Substitutions in a nanobody directed at a SnoaL-like protein

The nanobody covered a surface formed by two neighbouring stretches of its target, a SnoaL-like domain-containing protein from Alphaproteobacteria. One was a short loop with its flanking helices, and the other ran from a further helix through a loop into a strand. All structures and changes in binding described here were predicted by computer, and none was measured in the laboratory.

Target sequence: MTDQTITDAEKAFAPIRAYIDALNSGDVDGVRAAYHFPHVLFNRGRVVHYPTADSFSLGDFLNRVGPDGWVRSSIDSHRVVLSGPQKVHFDVRFTRWRADGSAIGVHHSLYIVTEIDGRWGLQSRSSYG

Starting nanobody: EVQLVESGGGVVQPGGSLRLSCVASRITNSLSYMAWYRQTPGNQRDWLATIFKGDRKTYADSVKGRFTVSRDNAKNTVYLQMNSLRPEDTALYYCRDLINGYWGQGTLVTVSS

Residues are numbered sequentially along each chain, without an antibody numbering scheme. In the starting model, the binder's CDR2 and framework Trp47 lay against target residues Asn24 to Asp27, with CDR2 also reaching Trp70 and Val71. CDR1 and CDR3 both met target Leu62. Each round modified the running best, initially the starting nanobody.

1. Tyr33→Val replaced a CDR1 residue that rested on target Leu62. The prediction was a worse binder, and Tyr33 was kept. The variant could not be placed on the target with confidence. Valine is hydrophobic but short, and probably could not span the distance covered by the ring.

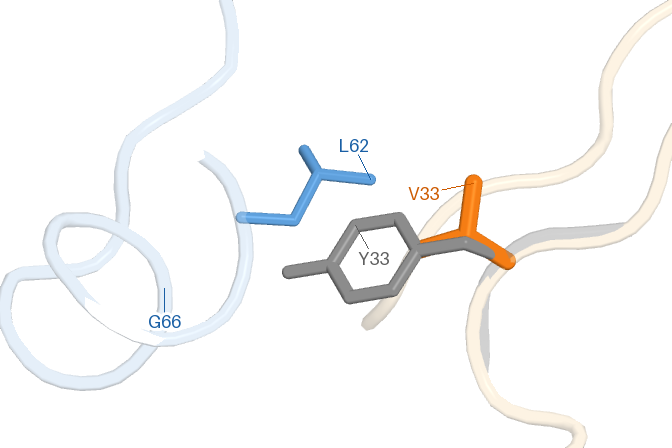
Tyr33→Val, laid onto the earlier design's pose, with the old side chain in gray, the new one in orange and target Leu62 and Gly66 in blue. Only one of the repeated predictions is pictured each time, with dashes for its possible hydrogen bonds; the description keeps to bonds found in a majority of the models.

2. Phe52→Val changed a CDR2 residue that lay against target Ser25 and Trp70. Judged against the running best, the variant's predicted hold on the target was far looser, and it was discarded. No reliable pose emerged. The broad phenyl ring had touched both stretches of the site, a bridge that valine was presumably too small to form.

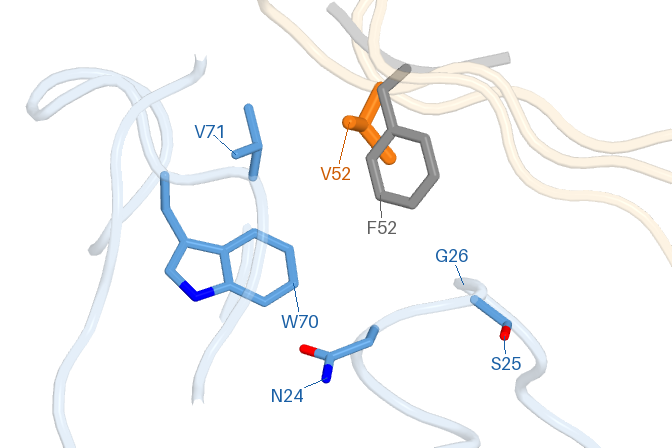
Phe52→Val beside target Asn24, Ser25, Gly26, Trp70 and Val71.

3. Lys57→Thr altered a CDR2 residue with no consistent target contact. Relative to the running best, it made the nanobody a far better predicted binder, and it was carried forward. Thr57 formed no steady contact either, but binder Tyr33 gained packing against target Gly66 and Trp70 and a hydrogen bond to the Trp70 backbone. Binder Leu98 lost its packing on target Gly26. The benefit was probably indirect: threonine favors an extended backbone and may have adjusted how the nearby residues met the target.

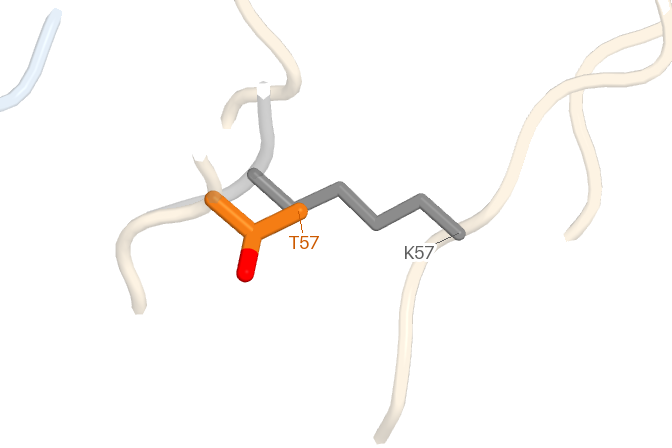
Lys57→Thr, with no target residue near enough to be drawn.

4. Leu98→Ile changed a CDR3 residue that only grazed target Gly26, Leu58, Gly59 and Leu62. The modelled result was a far worse binder, so Leu98 stayed. No dependable placement was found, and leucine's light contacts did not explain so large a loss. Branching next to the backbone may have crowded its neighbours or disturbed the loop.

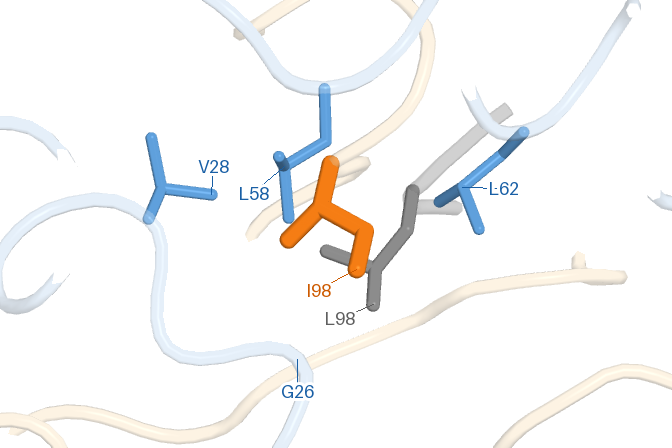
Leu98→Ile near target Gly26, Val28, Leu58 and Leu62.

5. Ser32→Asp in CDR1 was combined with Thr50→Ser in CDR2. Ser32 had no regular target partner, whereas Thr50 hydrogen-bonded to the backbone of target Ser25 and Gly26 and packed against Gly26. The variant's computed hold was firmer than that of the running best, and both substitutions were adopted. Asp32 made no steady contact, and Ser50 kept only the bond to Ser25. The contacts did not explain the gain, which could not be assigned to either substitution alone.

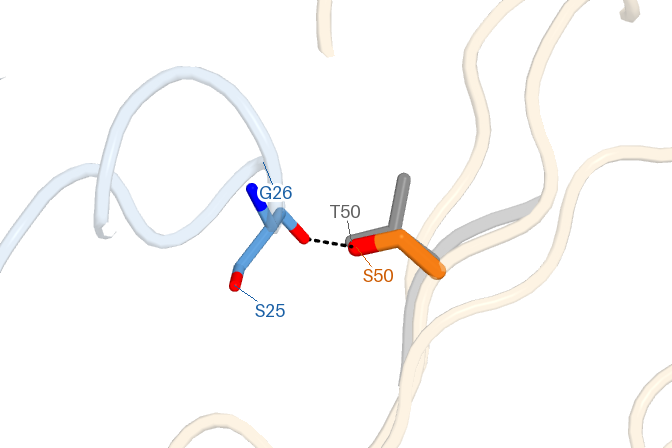
Thr50→Ser beside target Ser25 and Gly26.

6. Gly101→Asp added a side chain at a CDR3 position that had no lasting contact with the target. Relative to the running best, it gave a better predicted binder and was retained. Asp101 lay against target Ser57, and binder Arg96 gained packing on target Val28. The added contact may have helped, as may the stiffening of CDR3 on losing a flexible glycine.

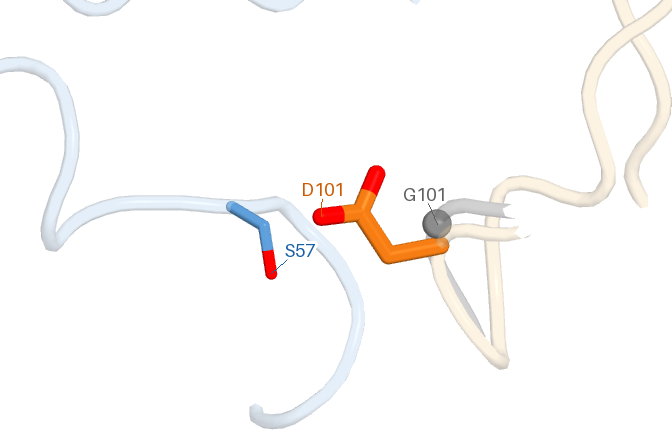
Gly101→Asp next to target Ser57.

7. Ser50→Tyr enlarged the CDR2 residue that hydrogen-bonded to the backbone of target Ser25. A far worse binder was predicted, and Ser50 remained. The nanobody took a different pose, in which Tyr50 bonded to the backbone of target Ala18 and touched Ala18 and Gly30. The original arrangement probably had no room for a ring so close to the target loop.

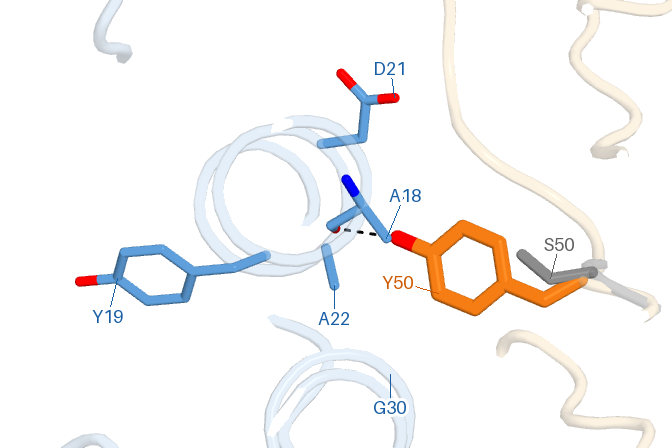
Ser50→Tyr, with the old binder laid onto the new pose, near target Ala18, Tyr19, Asp21, Ala22 and Gly30.

8. Tyr33→Lys replaced the CDR1 tyrosine that now contacted target Leu62, Gly66 and Trp70 and bonded to the Trp70 backbone. Against the running best, the modelled hold was far looser, and the substitution was dropped. The position of the variant on the target was uncertain. Lysine has length but no flat face, and its charge was probably ill suited to this largely nonpolar patch.

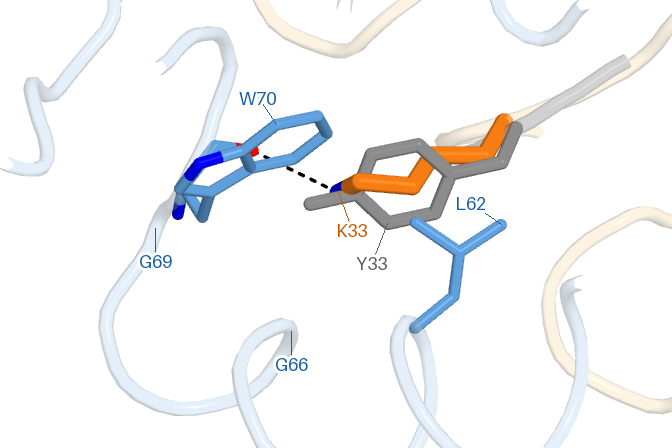
Tyr33→Lys with target Leu62, Gly66, Gly69 and Trp70.

9. Ser50→His put an imidazole in place of the CDR2 hydroxyl that bonded to target Ser25. It made the nanobody a far poorer predicted binder than the running best and was not kept. His50 still bonded to the Ser25 backbone and also packed against that residue. However, binder Phe52 lost its packing on Ser25, and binder Thr58 lost its hydrogen bond there. As with tyrosine, bulk appeared to be the problem, here costing the neighbours their contacts.

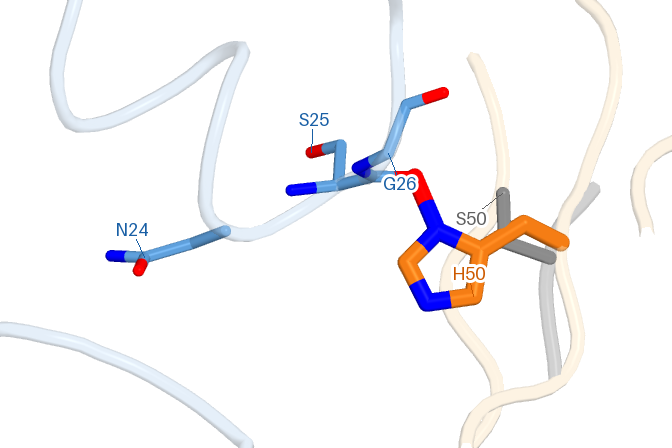
Ser50→His beside target Asn24, Ser25 and Gly26.

10. Tyr33→Leu in CDR1 was paired with Asp101→Asn in CDR3. Tyr33 had engaged target Leu62, Gly66 and Trp70, and Asp101 had touched target Ser57. The computed outcome was a far worse binder, and neither substitution was retained. No trustworthy pose was obtained. The two effects could not be separated, although a cost from losing the tyrosine ring and hydroxyl would agree with rounds 1 and 8.

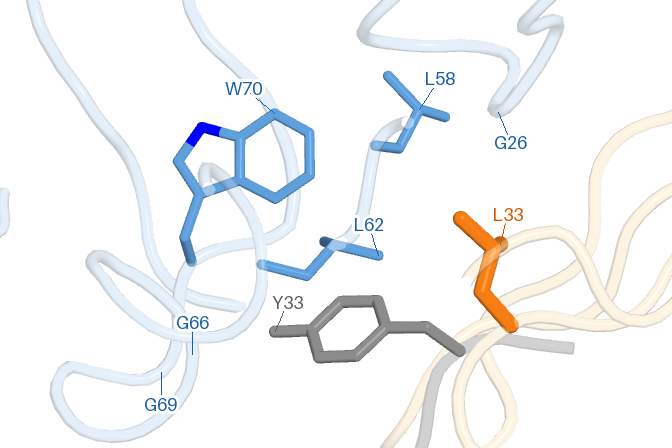
Tyr33→Leu with target Gly26, Leu58, Leu62, Gly66, Gly69 and Trp70.

11. Phe52→Val in CDR2 was tested together with Asp101→Gln in CDR3. Phe52 by now contacted target Asn24, Ser25, Gly26, Trp70 and Val71, while Asp101 met target Ser57. Judged against the running best, the predicted hold was far looser, and the pair was set aside. Val52 reached only Val71, Gln101 still touched Ser57, and binder Arg96 lost its packing on target Val28. Round 2 pointed to the missing ring as a likely cause, though glutamine may have contributed.

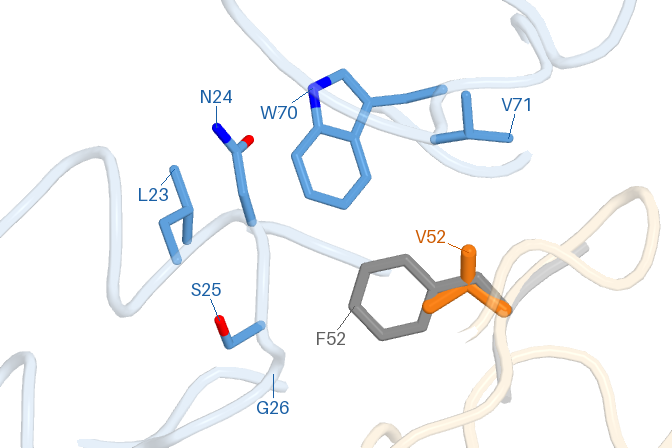
Phe52→Val near target Leu23 to Gly26, Trp70 and Val71.

12. Leu98→Gln introduced a polar group at a CDR3 position that, in the running best, rested on target Gly26. It made the nanobody a poorer binder in the prediction, and leucine was kept. Gln98 hydrogen-bonded to the Gly26 backbone, and binder Tyr37 and Ser50 gained bonds to the backbone of target Val28 and Gly26, respectively. Binder Arg56 lost its packing against target Arg72. The new bonds may not have repaid the cost of stripping water from an amide. Together with round 4, this suggested that both the shape and the nonpolar character of leucine mattered.

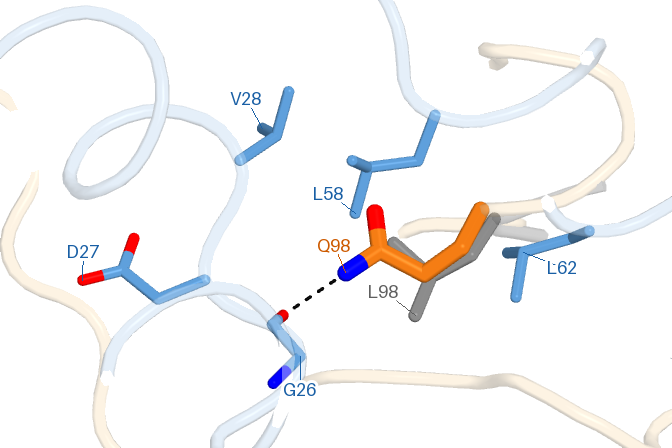
Leu98→Gln with target Gly26, Asp27, Val28, Leu58 and Leu62.

13. Asp32→Glu in CDR1 accompanied Ser50→Thr in CDR2. Asp32 had no persistent contact, and Ser50 bonded to the backbone of target Ser25. Essentially no change in binding was predicted, so the running best stood. Glu32 found no steady partner, while Thr50 kept the Ser25 bond and restored the bond and packing to target Gly26. Either small hydroxyl residue therefore seemed acceptable. This hinted that the gain in round 5 came from an acid at position 32, but no variant isolated it.

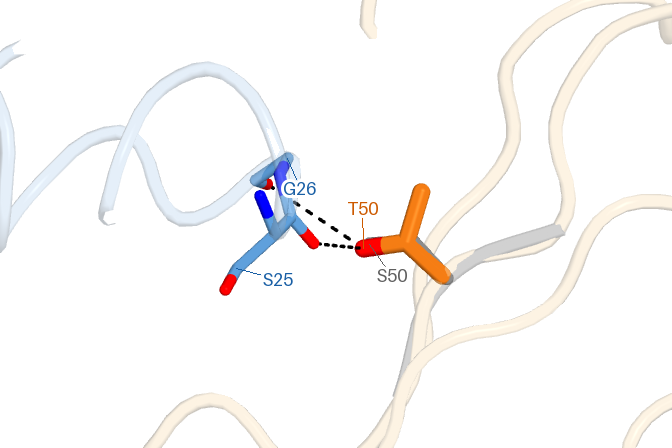
Ser50→Thr beside target Ser25 and Gly26.

14. Phe52→Gly removed the CDR2 side chain that lay across target Asn24, Ser25, Gly26, Trp70 and Val71. The variant's expected hold was far looser than that of the running best, and it was rejected. Gly52 made no consistent target contact. As with valine, the space between the two target stretches was probably left unfilled.

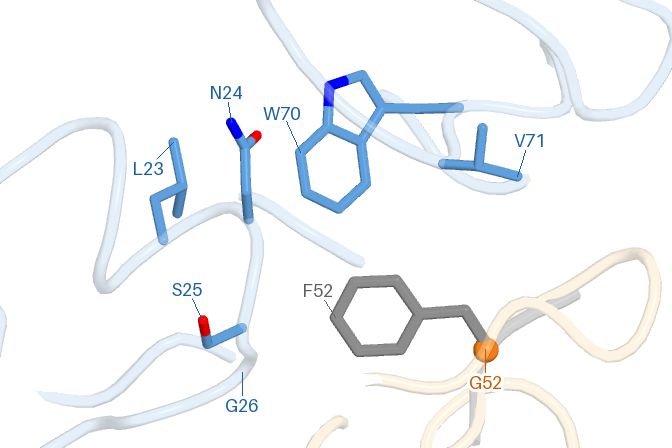
Phe52→Gly near target Leu23 to Gly26, Trp70 and Val71.

15. Tyr33→Arg exchanged the CDR1 residue that lay on target Leu62, Gly66 and Trp70 and bonded to the Trp70 backbone. Relative to the running best, it gave a far poorer predicted binder and was not adopted. The complex could not be modelled with confidence. Arginine has a planar end and donates hydrogen bonds, but as a flexible, charged residue it apparently could not stand in for the aromatic ring.

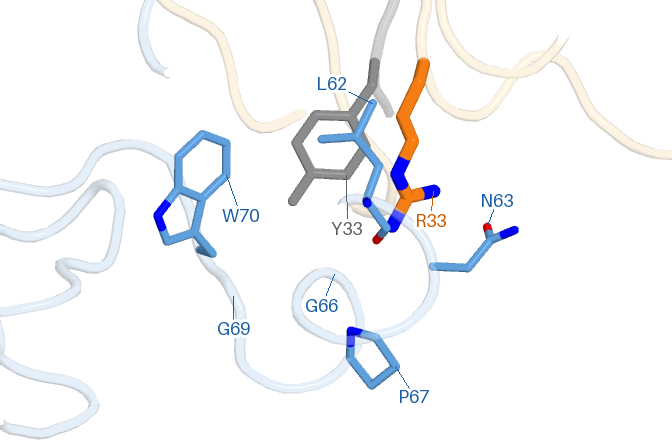
Tyr33→Arg with target Leu62, Asn63, Gly66, Pro67, Gly69 and Trp70.

The best design overall came from round 6 and carried Ser32→Asp, Thr50→Ser, Lys57→Thr and Gly101→Asp. It was predicted to bind far better than the starting nanobody, and its interface was modelled with confidence.

Final nanobody: EVQLVESGGGVVQPGGSLRLSCVASRITNSLDYMAWYRQTPGNQRDWLASIFKGDRTTYADSVKGRFTVSRDNAKNTVYLQMNSLRPEDTALYYCRDLINDYWGQGTLVTVSS

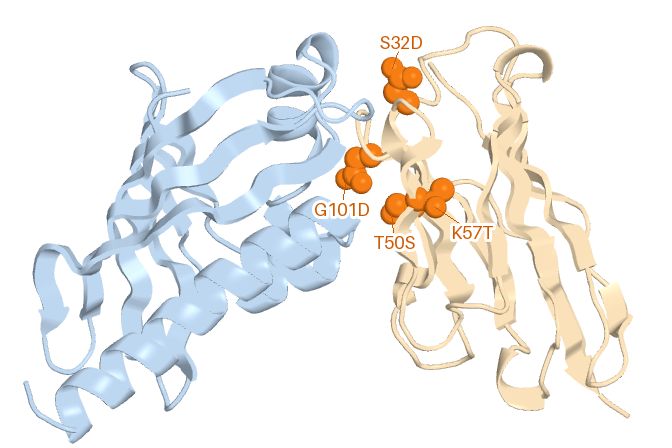
The final complex, with the target in pale blue, the binder in pale orange and the side chains that differ from the start as orange spheres.

For this target, the predictions favored a binder with two aromatic anchors: Tyr33 against target Leu62, Gly66 and Trp70, and Phe52 bridging target Asn24 to Gly26 with Trp70 and Val71. They also favored a small hydroxyl residue at binder position 50, bonded to the target Ser25 backbone, and leucine at position 98 over target Gly26. Binder Trp47, Lys53, Arg56, Thr58, Arg96 and Ile99 completed the interface but were never varied. Thr57 and Asp101 improved predicted binding with little or no direct contact, and an acid at position 32 possibly did too. The predictions argued against aliphatic or positively charged residues at 33, small residues at 52, rings at 50, and isoleucine or glutamine at 98, even where a replacement added hydrogen bonds.